Engineer: A tryptophan on a beta strand, flanked by a phenylalanine, marks this site on a Cupin 2 conserved barrel domain-containing protein from Aspergillaceae.

The target sequence is: MLHSIRRSKNTPARLRHASTRRVEGRERMAAETYPIGTRGECERLVRDWGFRNVFTWSDGSNAHYPPHRHGGLTTHLIIRGSMTVTYPEDNASLHGGEVKKETHGVGARVDVPAGKLHEVWMGDGGCEYVIGE

The starting design, a 74-residue minibinder, is: NEEEIMRAYMIASSYTDEAGLRVLRRLRRAIRELIRRVEAEPEDSEERREQLRRLRELERNIETRIELIEERAQ

The two are predicted to dock like this:
């Protein structure tokens, strides 16, 4: 199994030096949109989150990853285009068999927990994203 | 092709056992061959240079994963 490491991120600071990061309400990172700079800056951000194996990939229009799982927590920082994810186990157990799809755009962090079955489609314009494992 | 290699890399279920290691070694071989073929193309273009960058980065990540698994098996 892959080992995944996470790190907290900075929040907009109303405090002077803002070393007191947003510790209240921790684990809210999935809803936030990150500023997207250069590829190197985005890769550094994902490394700062604690992922040991980090790289950037680009898929073409409507690329499709059939249902699969990873051995460890895997993150995806979207830097161009869009990515759509569904979770077949949730669809069956939580949504009465209805397929729920989640579409993520530029600046989104998309985490897939270790062992969770997921299926992915890239948008009509493709998707470029930074992977952390 | 590179999409197939990336898909197989992402779909692989384990990086920590012998089955996962065999898959990763196969992918390493495949990506090295693909890099050699792209490097042999006579035309140098921005698209080819970006393709090589992506392929070399994926190769590096595959190799890093193999090394980690091999070191833990020691």
């Amino acid at each position: 199994m892959l080992h995944s490491i996470r790190r907290s991120k900075n929040t907009p600071a109303r405090l002077r030096h803002a070393s007191t990061r947003r510790v209240e309400g921790r684990e809210r990172m999935a809803a936030e949109t990150y500023p997207i700079g250069t590829r190197g800056e985005c890769e550094r951000l994902v490394r700062d989150w604690g992922f040991r194996n980090v790289f950037t990939w680009s898929d073409g229009s409507n690329a499709h990853y059939p249902p699969h799982r990873h051995g460890g927590l895997t993150t995806h920082l979207i830097i161009r285009g869009s990515m759509t994810v569904t979770y077949p186990e949730d669809n069956a157990s939580l949504h009465g068999g209805e397929v729920k799809k989640e579409t993520h755009g530029v600046g989104a962090r998309v985490d897939v927990p270790a062992g969770k079955l997921h299926e992915v489609w890239m948008g009509d314009g493709g998707c470029e994203y930074v992977i952390g494992e | 092709n590179e999409e197939e290699i990336m898909r197989a890399y992402m779909i692989a279920s384990s990086y920590t056992d012998e089955a996962g290691l065999r898959v990763l070694r196969r992918l390493r071989r495949a990506i090295r061959e693909l890099i050699r073929r792209v490097e042999a193309e006579p035309e140098d273009s921005e698209e080819r240079r970006e393709q090589l960058r992506r392929l070399r980065e994926l190769e590096r990540n595959i190799e890093t994963r193999i090394e980690l698994i091999e070191e833990r098996a020691q």

Analyst: All structures and outcomes here come from computation rather than measurement. On binder helix 1, Met6 lies against target Phe55 and Trp57, and Met10 against target Tyr65 and His70. Helix 3 brings Leu58 to the same phenylalanine and tryptophan, while its Arg65 forms a salt bridge with target Glu133. Each step is compared with the parent sequence, the best design so far.

Engineer: What does N61M do on helix 3?

Analyst: Predicted affinity rises, and the mutation is kept. Asn61 rests only on target Phe55, whereas methionine also reaches target Asn53 and Glu133. The longer, nonpolar side chain probably covers these strands better.

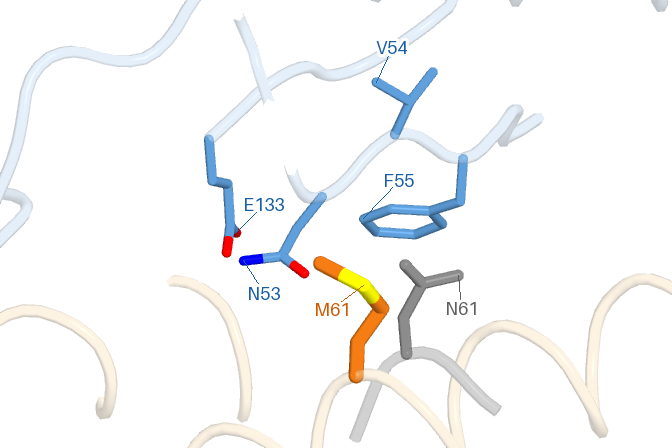
N61M, with the old side chain gray, the new one orange, and target Asn53, Val54, Phe55 and Glu133 blue. In every panel, a dashed line is a polar contact in that particular model; the text goes by what most predictions agree on, which may be fewer bonds.

Engineer: And Y9V with I11V, on helix 1?

Analyst: Predicted affinity is about level, so the parent sequence stays. Val9 cannot make tyrosine's hydrogen bond to target Glu133, and Val11 keeps target Pro66 but loses His68. New contacts from binder Glu3 and Met10 may compensate.

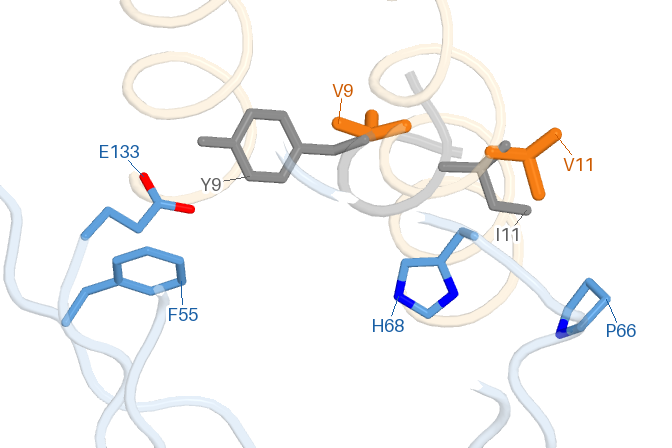
Y9V and I11V with target Phe55, Pro66, His68 and Glu133.

Engineer: How about Y9W with E50R?

Analyst: The predicted effect is negative, and both are dropped. Trp9 lies against target Phe55 and Glu133 without the hydrogen bond, while Arg50, on helix 3, forfeits glutamate's salt bridge to target Arg39. Either loss could be responsible.

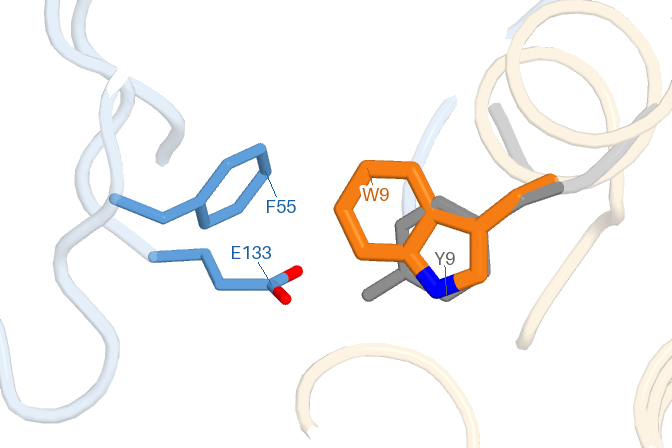
Y9W beside target Phe55 and Glu133.

Engineer: What comes of M6W with R54V?

Analyst: Predicted affinity falls steeply, so neither stays. Trp6 keeps methionine's aromatic partners, adding target Ile131 and a hydrogen bond to target Tyr65. Val54, like arginine, meets target Trp57. However, binder Leu58 moves off that ring and binder Glu50 loses its salt bridge. The bulky indole may displace neighbours, though this step cannot separate the mutations.

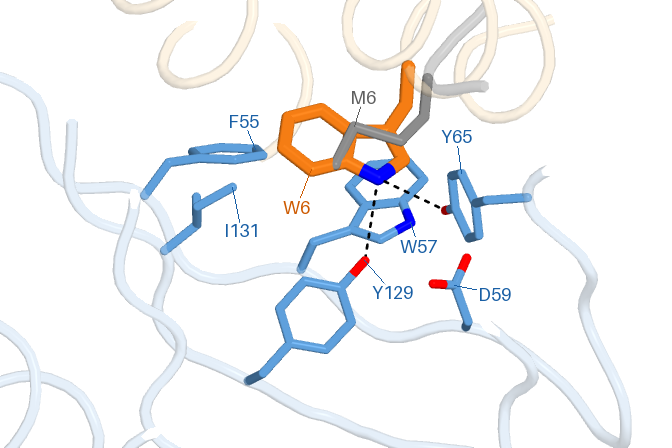
M6W among target Phe55, Trp57, Tyr65 and Ile131.

Engineer: Suppose Y9W comes with T64I.

Analyst: Predicted affinity falls, and the parent sequence stands. Ile64 settles against target Asn53, which threonine only grazes, while Trp9 trades the hydrogen bond to target Glu133 for contact with Phe55. Both Trp9 variants fare worse, which casts suspicion on tryptophan without isolating it.

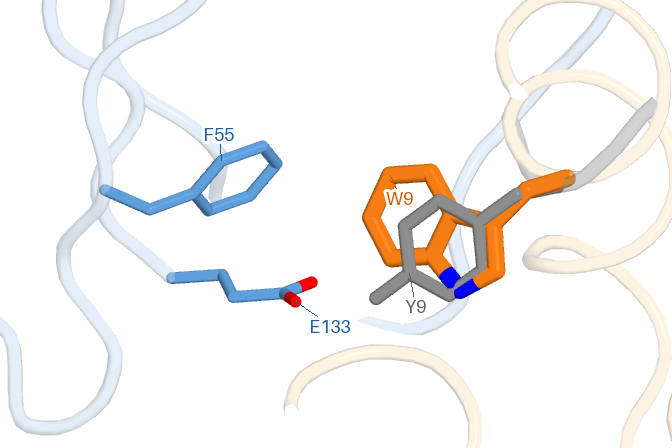
Y9W with target Phe55 and Glu133.

Engineer: What about R54M and E57D on helix 3?

Analyst: The predicted effect is positive, and both enter the parent sequence. Met54 keeps the contact with target Trp57 and adds Ser58. Asp57, like glutamate, touches target Phe55 and sits near the negative charge of target Glu43. Better packing or a better-fitting short acid could explain the gain.

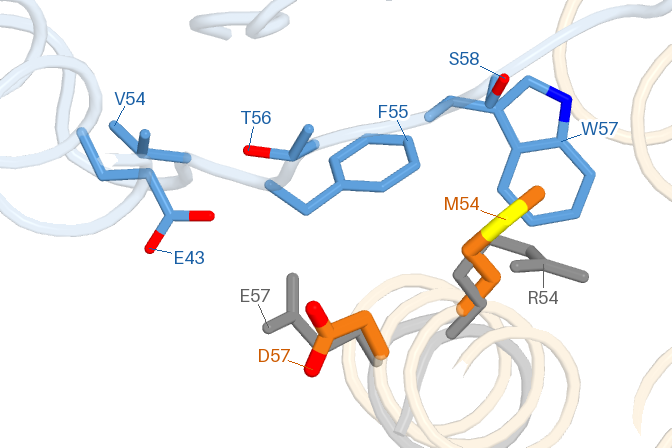
R54M and E57D with target Glu43, Phe55, Trp57 and Ser58.

Engineer: How does L58I fare?

Analyst: It lowers predicted affinity and is set aside. Leu58 sits against target Trp57, but isoleucine meets Phe55 instead. The binder shifts, and helix 1 exchanges several contacts. Branching next to the backbone probably suits this spot less well.

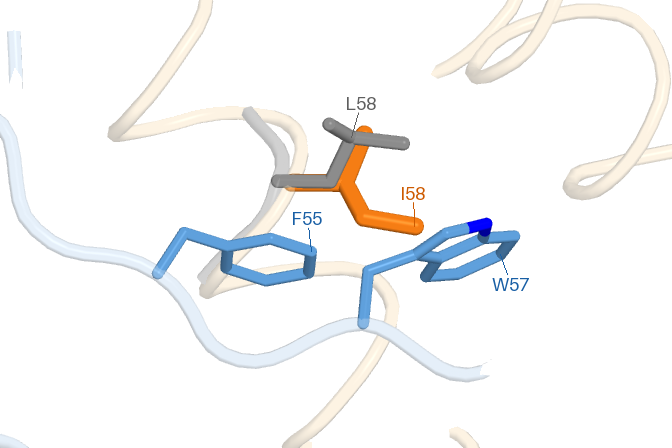
L58I near target Phe55 and Trp57, with the old binder overlaid on the new pose.

Engineer: And M54Q?

Analyst: Predicted affinity rises, so Gln54 is carried forward. It still leans on target Trp57, and where methionine merely touches target Ser58, the amide hydrogen-bonds to that residue's backbone. That bond is the likely benefit.

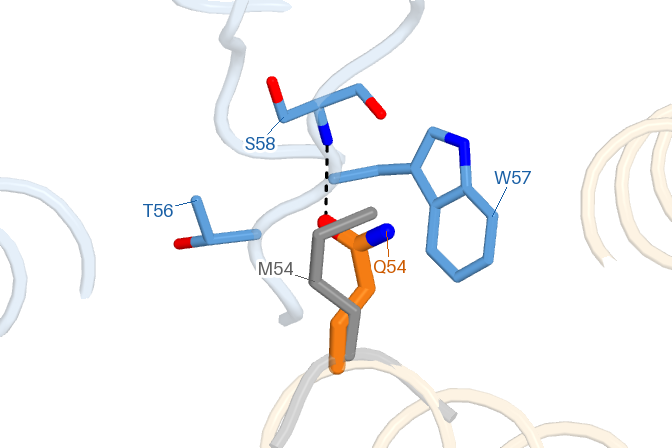
M54Q alongside target Thr56, Trp57 and Ser58.

Engineer: What happens with D57F?

Analyst: The predicted effect is strongly negative, and aspartate stays. Asp57 lies against target Phe55 near Glu43, but the variant cannot be placed reliably on the target, so its contacts offer no explanation.

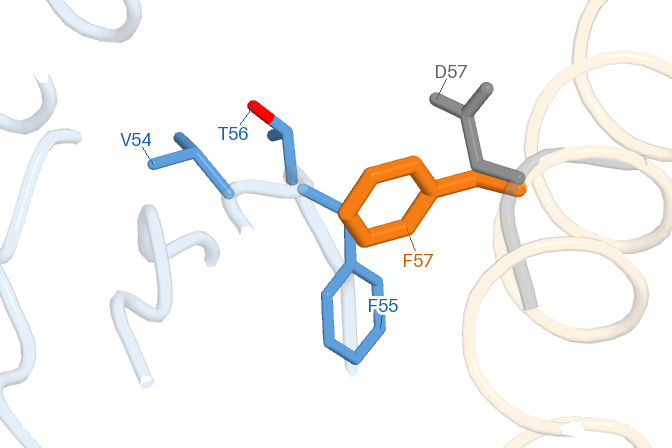
D57F overlaid on the earlier design's pose, with target Val54, Phe55 and Thr56.

Engineer: What does L58M give?

Analyst: A large fall in predicted affinity, so leucine remains. Both side chains contact target Trp57. Binder Asp57 loses target Phe55 and binder Ser13 gains a backbone hydrogen bond, which hardly explains so large a drop. Taken with L58I, it suggests that leucine's particular shape matters.

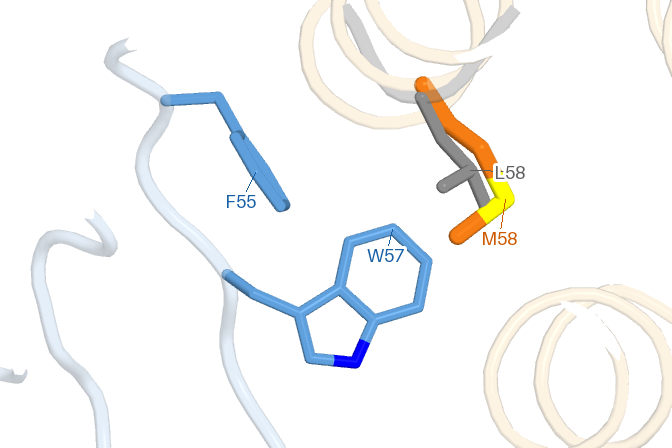
L58M next to target Phe55 and Trp57.

Engineer: How about M61L together with R65K?

Analyst: Predicted affinity falls sharply, and the pair is discarded. Leu61 keeps target Asn53 and Phe55 but loses Glu133, and Lys65 fails to maintain the salt bridge to that glutamate. Binder Tyr9 loses its hydrogen bond there too. Abandoning target Glu133 is a plausible cause, with each mutation's share unknown.

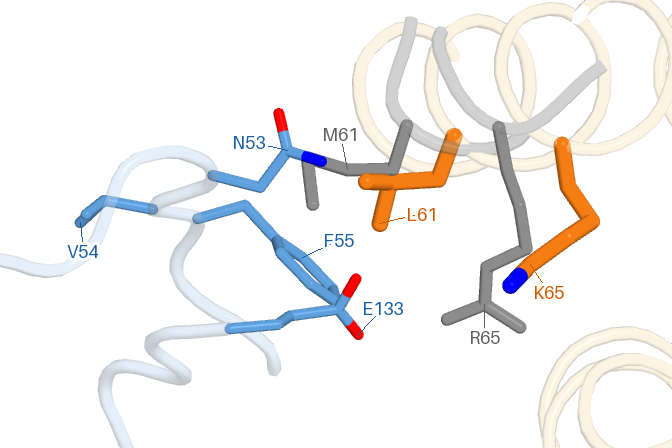
M61L and R65K with target Asn53, Phe55 and Glu133.

Engineer: And M6Q, on helix 1?

Analyst: The predicted effect is negative and large, so Met6 is retained. Methionine contacts target Phe55, Trp57 and Tyr65. Glutamine keeps only the tyrosine and hydrogen-bonds to target Asp59 as the binder repositions. A polar amide seems a poor substitute among these rings.

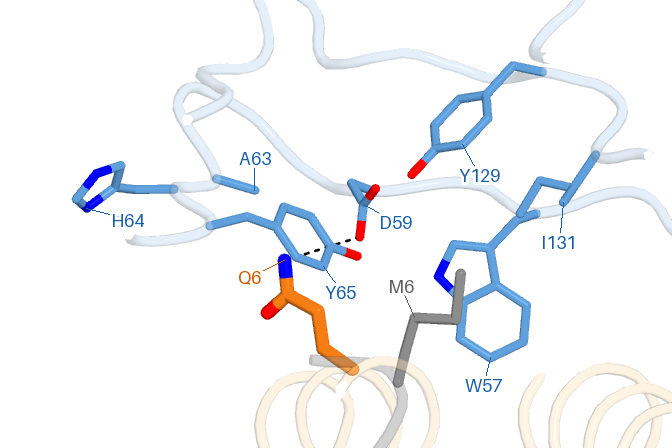
M6Q amid target Trp57, Asp59 and Tyr65.

Engineer: What do A8G and S14G do?

Analyst: They raise predicted affinity and join the parent sequence. Position 8 has no lasting target contact either way. Ser14 only brushes target His70 and Gly71, whereas Gly14 forms a backbone-to-backbone hydrogen bond with target Arg69, and binder Ser13 gains one with target Gly71. Removing the side chain may let the helix approach this loop, although A8G could contribute.

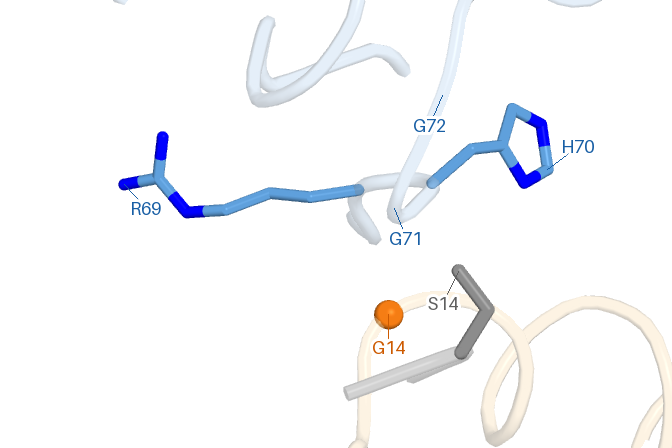
S14G by target Arg69, His70, Gly71 and Gly72.

Engineer: Where does M10Q lead?

Analyst: The predicted effect is roughly neutral, leaving the parent sequence as it is. Glutamine keeps methionine's contacts with target Tyr65 and His70 but loses Ile131. A similarly long side chain seems sufficient beside these partly polar rings.

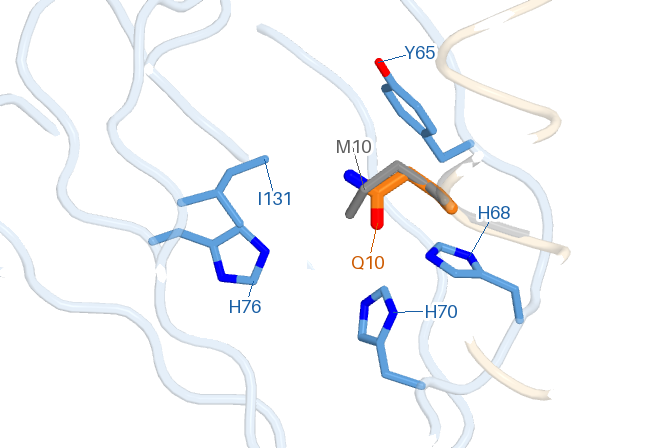
M10Q with target Tyr65, His70 and Ile131.

Engineer: What about E3Q with G20S?

Analyst: Predicted affinity rises, and both are adopted. Glu3 skims target Ala63, and glutamine adds only faint contact with target Asp59 and His64. Position 20, on helix 2, has no stable target contact before or after. Elsewhere, binder Ser13 rearranges its contacts with target His70 and Gly71, and binder Asp57 leaves target Phe55. The contacts give no clear cause, though removing a negative charge near target Asp59 or steadying helix 2 might help.

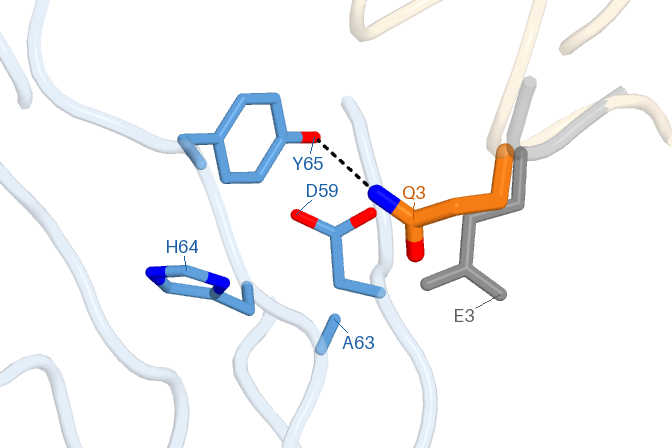
E3Q near target Asp59, Ala63 and His64.

Engineer: And D57K?

Analyst: Predicted affinity falls a long way, and the mutation is rejected. Lysine removes the like-charge pairing with target Glu43, yet scarcely engages that residue. Binder Arg53 also loses target Arg39, and binder Met10 loses target Ile131. With D57F, this suggests a preference for a small acidic residue that simple charge matching does not explain.

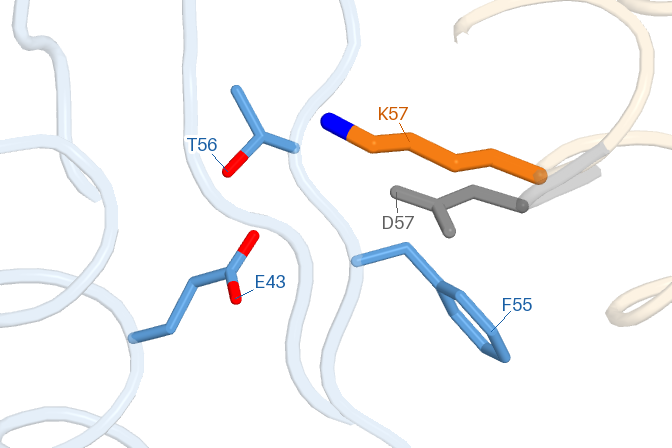
D57K with target Glu43, Phe55 and Thr56.

Engineer: How does G14R with R53Q turn out?

Analyst: The predicted effect is heavily negative, so neither is kept. Arg14 loses glycine's backbone bond to target Arg69, and binder Ser13 lets go of target His70 and Gly71. Gln53 removes a like charge beside target Arg39, but also most of the packing there. Disrupting the loop contacts may be the main cost, though neither mutation is tested alone.

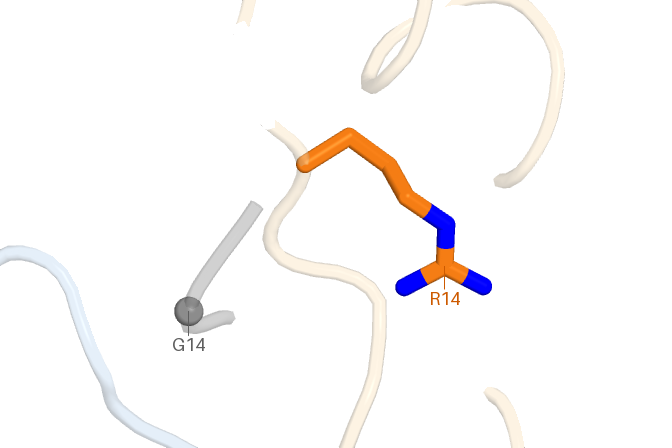
G14R, with the old binder overlaid on the new pose and no target residue near enough to draw.

Engineer: Which design is best overall?

Analyst: The one carrying E3Q, A8G, S14G, G20S, R54Q, E57D and N61M. Its predicted affinity is far above the starting design's, and its interface is modelled with confidence.

Its sequence is: NEQEIMRGYMIASGYTDEASLRVLRRLRRAIRELIRRVEAEPEDSEERREQLRQLRDLERMIETRIELIEERAQ

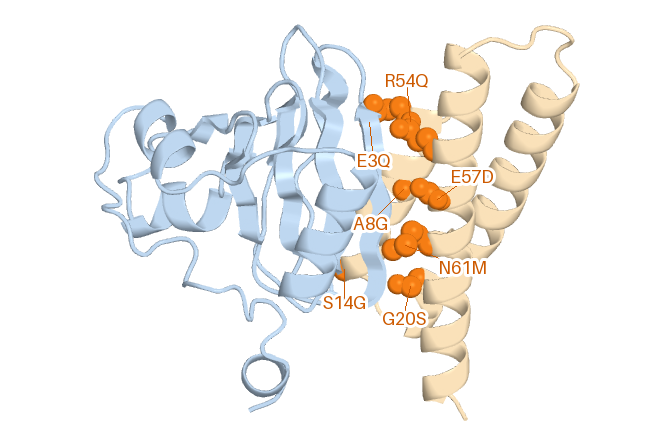
The final complex, with the target pale blue, the binder pale orange, and side chains that differ from the start as orange spheres.

Engineer: So what does this target want from a binder?

Analyst: The predictions favor well-fitted nonpolar side chains over target Phe55 and Trp57, supplied by binder Met6 and Leu58, with Met61 extending the cover to target Asn53. Around that core, they favor binder Gln54 bonding to the backbone of target Ser58, and binder Arg65 and Tyr9 engaging target Glu133. Binder Ser13 and Gly14 meet the backbone of the target loop from Arg69 to Gly71. Aspartate is preferred at binder position 57, while position 10 accepts methionine or glutamine.

On the binder, the predictions argue against glutamine at 6, isoleucine or methionine at 58, and phenylalanine or lysine at 57. With less certainty, because the mutations come in pairs, they also disfavor tryptophan at 6 or 9, a large residue at 14, and leucine at 61 combined with lysine at 65.